# Reshaping a nanobody's loops against a bacterial SRPBCC protein

Target, an SRPBCC domain-containing protein from bacteria: MLEIAHRIGIKAPVAQVYQALATPEGVAGWWTEETDGDRHPGGILQLRFTANGEDRGAMQMKLRELQPSSLVLWEVLARPPEWTGTHIRFALHQEGEYSIVLFTHDGWGERAEFIRHCNTKWAMFLMSLKSLLETGSGQPSPRDIKIDEWN

Starting nanobody (VHH): QVQLVESGGGLVQAGGSLRLSCAASGNIPFLFTMGWYRQTPGSQRELVATIRRILGGPAGNTNYVDSVKGRFTISGDNAKNTVYLQMSSLKPEDTAVYYCNLAGVKVRGSEEKNYWGQGTQVTVSS

Backbone model:
Amino acid sequence: MLEIAHRIGIKAPVAQVYQALATPEGVAGWWTEETDGDRHPGGILQLRFTANGEDRGAMQMKLRELQPSSLVLWEVLARPPEWTGTHIRFALHQEGEYSIVLFTHDGWGERAEFIRHCNTKWAMFLMSLKSLLETGSGQPSPRDIKIDEWN
Amino acid sequence: QVQLVESGGGLVQAGGSLRLSCAASGNIPFLFTMGWYRQTPGSQRELVATIRRILGGPAGNTNYVDSVKGRFTISGDNAKNTVYLQMSSLKPEDTAVYYCNLAGVKVRGSEEKNYWGQGTQVTVSS
């Protein structure tokens, strides 16, 4: 089974890291400004990345597990097709001054180049999350760095 | 609901300094922007300065209107939901009622929520 995995340390209280992952306004601070939805287990997050002015519908995540200061687990319900049925997991723990985020995006089929693109973008958005929590400012879409023609 | 209470206004001579405070309370969102606006009679409220905030966390990016750059500083208290406007080198044209504002992050399909304080008078005598 193919997966994207990252480890990142954030100098902020683990409860704040959790809030940035578990609430629509938190996610809007580091991933995409166009985030709306629920903050309870079983709820839905809706997210939009605007590209070339074209409306392709909202990306939808089911909030499968929300364990305060410990775990956020999303299931991708819709968009893009390559992501549908995959799982995105943020596991949190403390190591000294750092709140450690263990990130996993798994359930991929065979995807030679698209997975590589997403791997880079996830690393960049995790740095955006770190910046949000350590400095008060992230770089969510549309202010994120574009890495290629896929965005 | 969010309530905002301004303080620190008053009368000061040109070239002097004042520090305004705004305390926010109520159901404050995790990510928000606070700012100061000012208004003279017969005019619309004018933006003075804004600062990005995380509930209980560090203050983020600041923005200023050109007429106050280098003279005014907006800052936030990480432990409190309070913002400050340090005003220096005050001029008679800075005379106005100063209003604190709190705005939630705009999300798709929702109305941007804005909350305002009652205002505090700043008067700069020549």

The site spans the target's helical residues from Q16 to G29, an acidic stretch from E33 to D36, and a helix end and loop from L132 to S137. The nanobody's CDR1 lies against target Q19, A20, E25 and G26. CDR2 reaches target Q16 and the L132 region, while CDR3 meets the acidic stretch. Numbering is sequential along each chain, without an antibody scheme.

All structures and outcomes here are computed, so real binding may differ. Each candidate carries several nanobody replacements and is compared with the parent, the best design so far.

## CDR3 and the acidic stretch

With F30->P + G57->S + V105->T, computed binding goes down sharply. In the parent, F30 rests against target Q19, A20, E25 and G26, and its backbone hydrogen-bonds to E25, whereas G57 and V105 only graze the target. The candidate cannot be placed reliably, plausibly because proline lacks both the aromatic ring and a backbone NH.

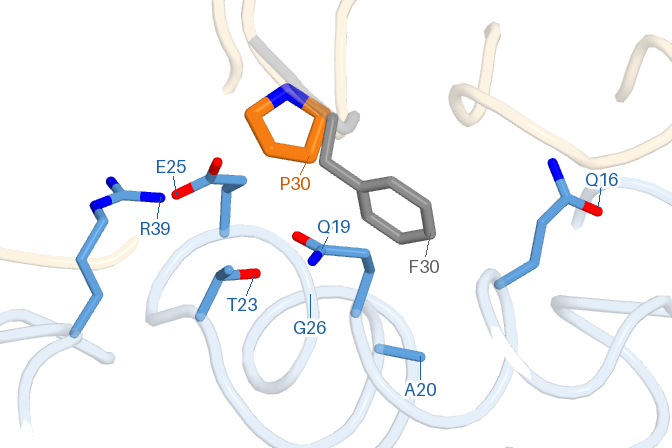
F30->P overlaid on the parent's pose near target Q19, A20, E25 and G26, with the old side chain gray, the new one orange and target residues blue. Throughout, dashed lines are the polar contacts of just the one model drawn; the discussion ignores those that don't recur across predictions.

A59->Q + V105->L + V107->P + R108->Q scores below the parent. Positions 59 and 105 remain marginal, but P107 loses valine's contact with target T35 and D36. Q108 merely brushes target D36, where arginine lay against E34 and R48. Nanobody R52 also ends up near the like-charged target R143. A looser CDR3 may explain the decline.

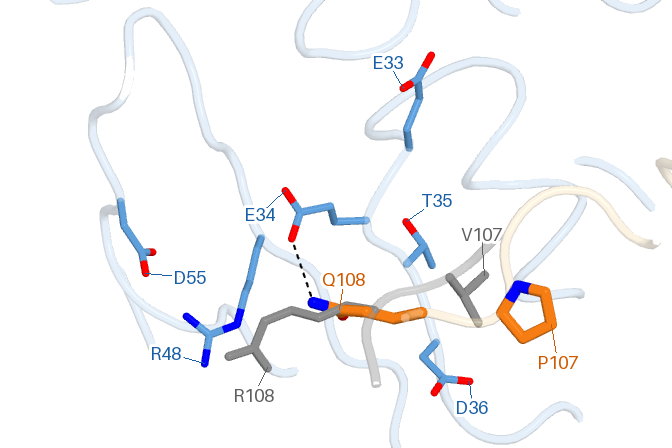
R108->Q and V107->P beside target E34, T35, D36 and R48.

Predicted binding is reduced for R52->M + R108->K. The parent's R52 only skims target G136, while R108 contacts E34. Lysine keeps the charge but lacks arginine's broad, hydrogen-bonding tip. The binding geometry becomes uncertain, and either replacement could be responsible.

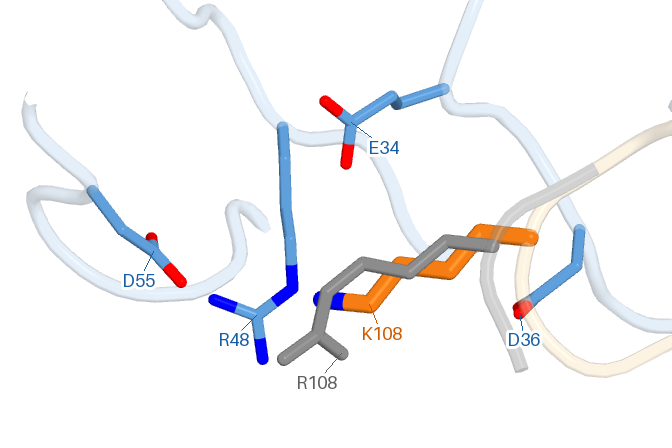
R108->K near target E34, D36 and R48.

L31->K + G57->S + R108->K makes the modelled interaction much weaker. Besides repeating earlier replacements, it removes the leucine that leans on target E25. Lysine might seem a natural partner for glutamate, yet no dependable pose emerges. The starting design remains the parent.

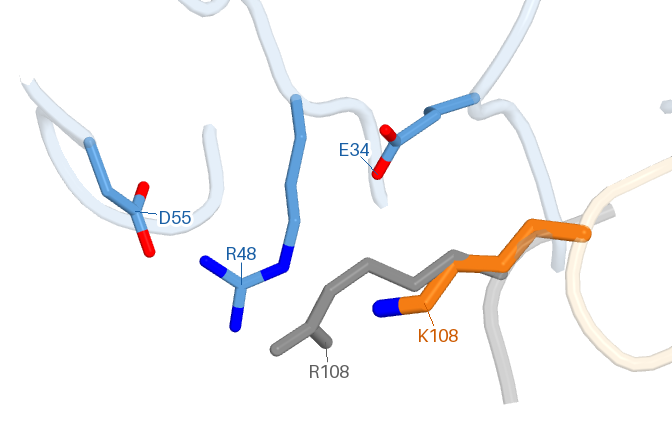
R108->K with target E34, R48 and D55.

## CDR2 and the helix end at target L132

With R52->S + I54->M, computed binding goes up. S52 makes no lasting contact. I54 lay against target L132 and G136, whereas M54 covers L132 and L133, so a longer, flexible side chain may fit these leucines better.

Elsewhere, nanobody L31 gains target L132. R108 leaves the like-charged target R48, meets G37 and forms a salt bridge with D38, although V107 loosens from target D36. Both replacements are carried forward.

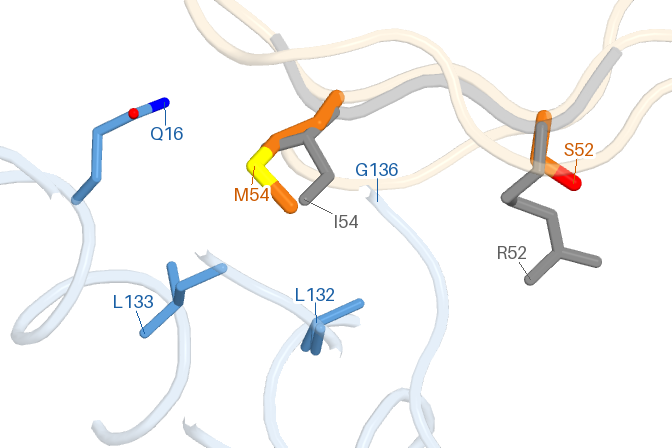
I54->M and R52->S near target L132, L133 and G136.

P58->L + A59->G + R108->K + G109->L scores far below this new parent, with no trustworthy placement. P58 sat against target T135 and G136, and R108 supplied the salt bridge to D38, while A59 and G109 were peripheral. Trading proline for leucine and alanine for glycine could leave CDR2 too flexible.

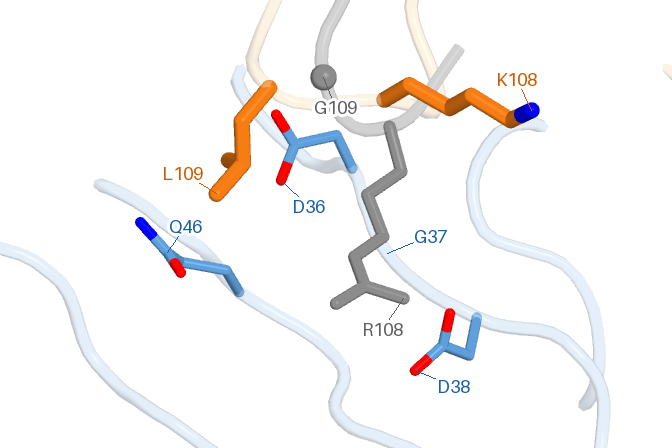
R108->K and G109->L overlaid on the parent's pose near target D36, G37 and D38.

For L55->I + P58->F + V107->F, predicted binding is greatly reduced. L55 hydrogen-bonds to target Q16 through its backbone, which isoleucine's branching close to the main chain might disturb. Bulky rings also replace P58, at target T135, and V107, at the edge of D36. The pose is too uncertain to separate these effects.

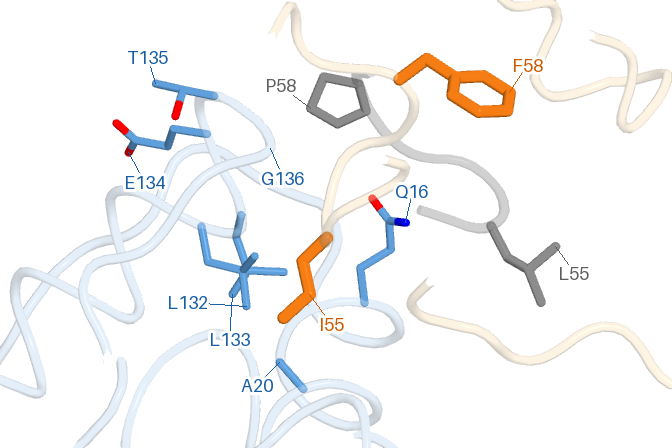
L55->I and P58->F overlaid on the parent's pose near target Q16, L133, T135 and G136.

The modelled interaction gets weaker with M54->I + G104->Q + K106->R + K113->Y. Q104 gains contact with target E25, while positions 106 and 113 stay unengaged. I54 keeps target L132 but loses L133, and nanobody L31 also lets go of L132. This supports a preference for methionine at 54, without isolating it.

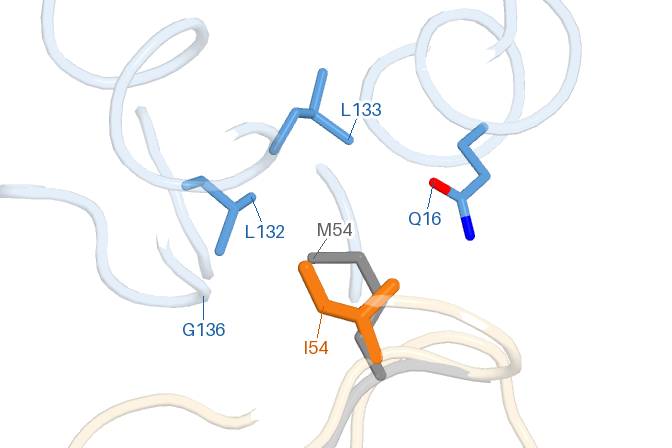
M54->I beside target L132, L133 and G136.

## CDR1 at target E25 and the neighbouring loops

L31->P + P58->L + G109->A sends computed binding steeply down, leaving the pose unresolved. L31 spans target E25, G26 and L132, linking separate parts of the site, and proline probably cannot reach as far. P58's fit against target T135 and G136 is altered too, whereas G109 had little contact to lose.

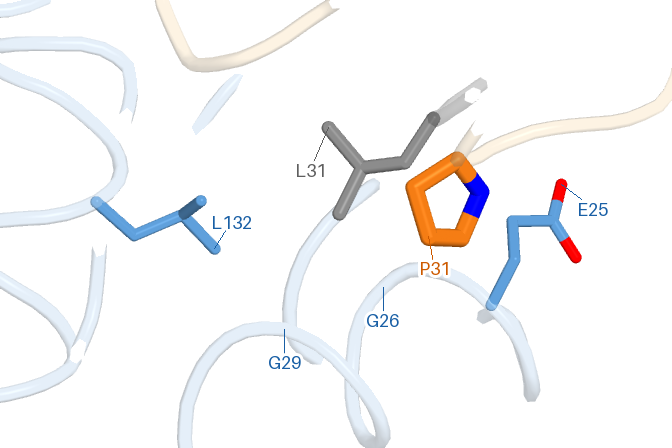
L31->P overlaid on the parent's pose near target E25, G26 and L132.

P29->N + M54->T + G57->T + R108->N scores well below the parent and has no reliable position on the target. P29 lay against target E25, and G57 grazed Q16. Threonine at 54 is short and polar for covering target L132 and L133, and neutral asparagine at 108 cannot form the salt bridge with D38.

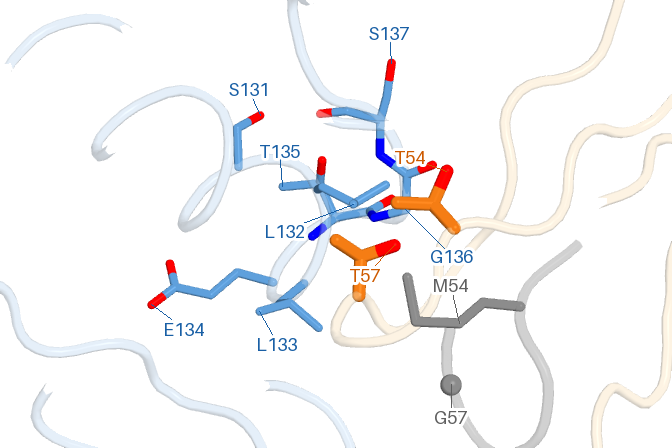
M54->T and G57->T overlaid on the parent's pose near target L132, L133 and G136.

With F30->M + L31->N + G57->D, the modelled interaction becomes far weaker. F30's ring over target A20 and G26 gives way to a flexible chain, and L31's hydrocarbon beside target L132 becomes a polar amide. G57 also acquires a charge near target Q16. No clear pose remains, perhaps because CDR1's nonpolar surface is eroded.

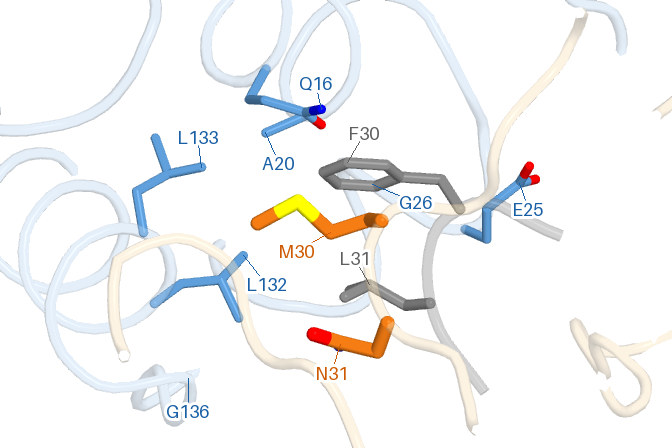
F30->M and L31->N with target A20, E25, G26 and L132.

Predicted binding is improved by I28->L + P29->S + K106->R. Position 28 stays out of contact, and S29 rests on target E25 as proline did. R106 just reaches target T35 and D36, where lysine had no regular partner. These small shifts do not explain the gain, and K106->R also appeared in a lower-scoring candidate. All three replacements enter the parent.

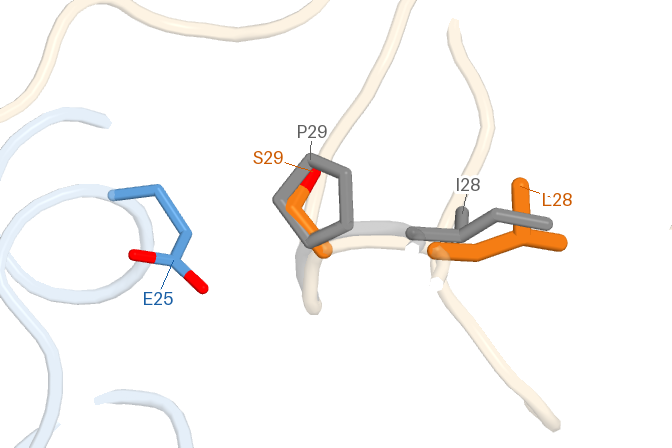
P29->S and I28->L near target E25.

F30->Y + G56->R + P58->N + V107->K brings a large drop in computed binding, and the placement becomes doubtful. Tyrosine adds a hydroxyl that may not fit where F30 meets target Q19 and A20. G56, beside target Q16, becomes bulky, and P58, against T135, loses its ring. Lysine at 107 could face either attraction or repulsion, since valine brushed target E25, D36 and R39.

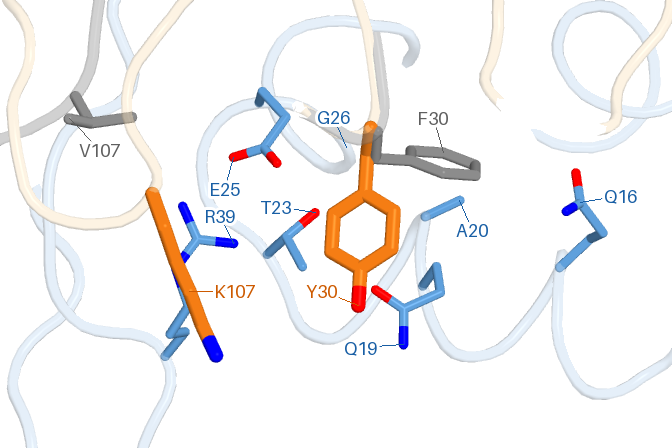
F30->Y and V107->K overlaid on the parent's pose near target Q19, A20, E25 and R39.

Predicted binding is strongly reduced with F30->M + L55->I + P58->L + V105->T. These look like mild exchanges, but each residue has a target partner: F30 around A20, L55 at Q16, P58 at T135 and V105 now at E25. No convincing pose results, suggesting that shape matters as well as hydrophobicity.

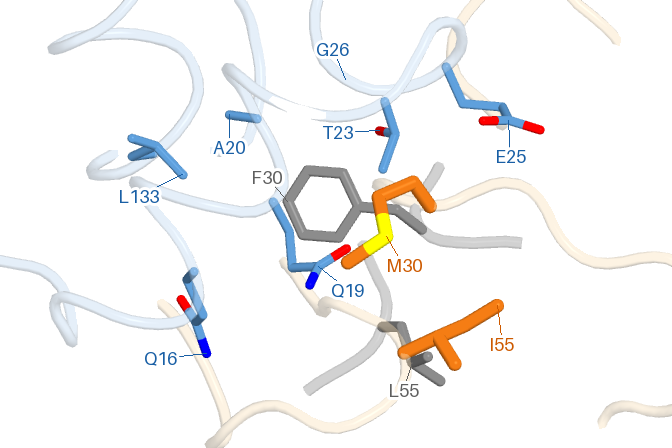
F30->M and L55->I near target Q16, A20, E25 and L133.

L31->E + L55->I + V105->N + V107->G scores far below the parent and cannot be positioned with confidence. Glutamate puts a negative charge where L31 touched target E25 and L132, a likely mismatch with both. V105 turns polar beside target E25, the branching of L55 changes near Q16, and the lightly engaged V107 loses its side chain.

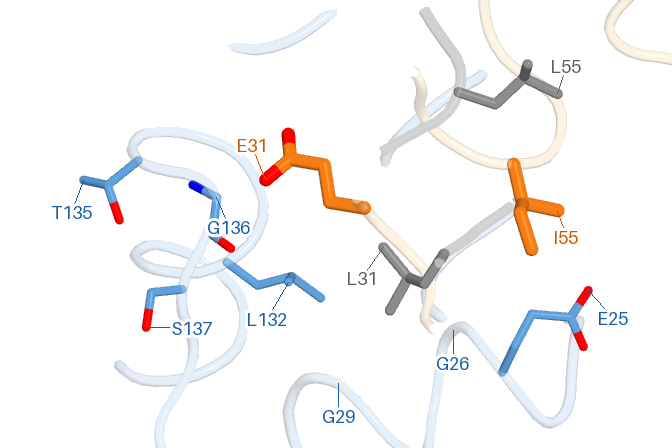
L31->E and L55->I with target E25, G26 and L132.

The modelled interaction gets much weaker with F30->Y + G56->T + G57->H + R108->N. The F30 ring is altered again, and R108, now against target D36, loses its charge. Both glycines only skim target Q16, but they may permit a turn that other residues resist. With the pose undetermined, this remains an inference.

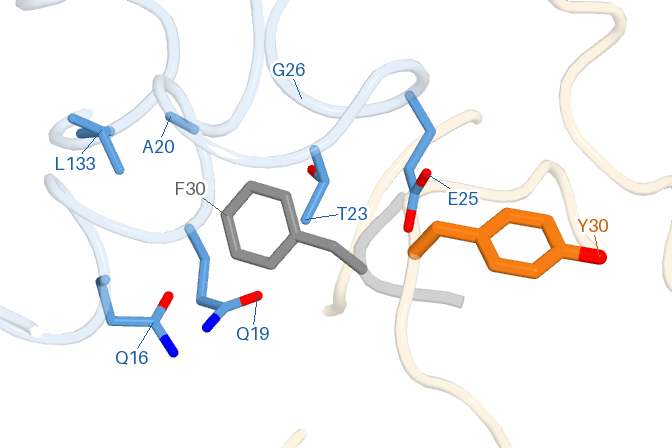
F30->Y overlaid on the parent's pose near target Q19, A20, E25 and G26.

With T33->I + S52->R + A103->G + G104->P, computed binding goes up. Nanobody positions 33, 103 and 104 make no persistent target contact before or after, though they may reshape the loops. The restored R52 forms a salt bridge with target E33, which serine could not, despite lying near positive R143. F30 adds target Q16, and R106 settles against target P24 and E25. All four replacements are kept, and their individual shares are unknown.

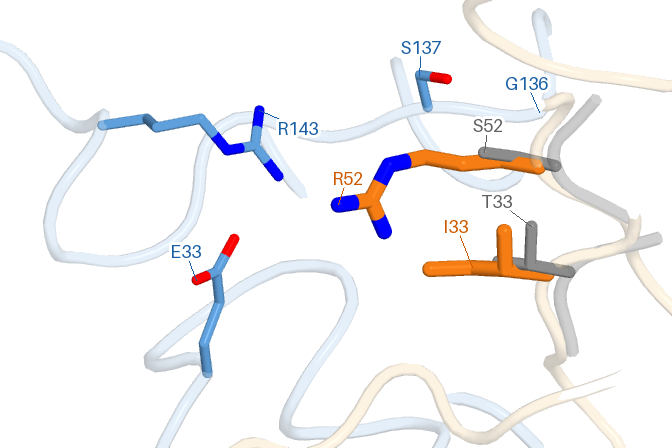
S52->R and T33->I near target E33, G136, S137 and R143.

## The interface as a whole

That candidate is the best overall, scoring far above the starting nanobody with a confidently predicted interface. It differs from the start by I28->L + P29->S + T33->I + I54->M + A103->G + G104->P + K106->R.

Final nanobody: QVQLVESGGGLVQAGGSLRLSCAASGNLSFLFIMGWYRQTPGSQRELVATIRRMLGGPAGNTNYVDSVKGRFTISGDNAKNTVYLQMSSLKPEDTAVYYCNLGPVRVRGSEEKNYWGQGTQVTVSS

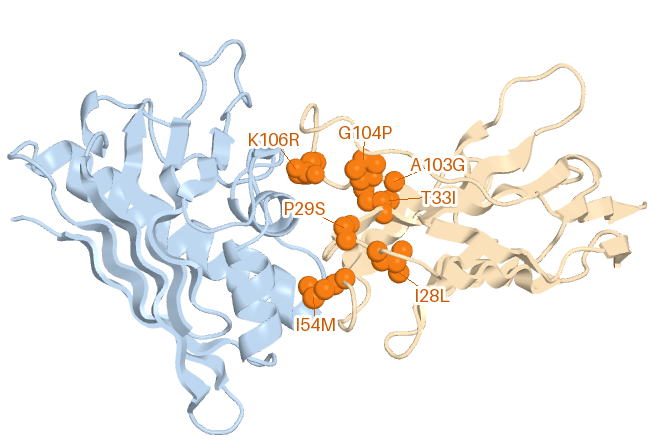
The final complex, with the target pale blue, the nanobody pale orange and side chains that differ from the start as orange spheres.

The predictions favor a nonpolar core of nanobody residues: F30 over target Q16, Q19, A20, E25 and G26, L31 linking E25 to L132, and a long, flexible M54 on L132 and L133. They also favor retaining P58 against target T135 and the backbone hydrogen bonds from F30, L55 and framework N61 to target E25, Q16 and S137, respectively.

At the acidic stretch, the best model uses arginines, pairing nanobody R52 with target E33 and R106 with D36, despite nearby target R143 and R39. Nanobody V105 rests on target E25, and V107 lies along target E33 and E34, with a backbone hydrogen bond to E33.

The predictions argue against polar residues or proline at nanobody position 31, even similar-looking substitutes for F30 and L55, and replacing G56, G57 or P58. Every candidate that replaces R108 also scores lower, although this residue is not among the final model's main contacts. Because replacements always come in groups, these preferences are patterns across candidates, and no single residue's effect is established.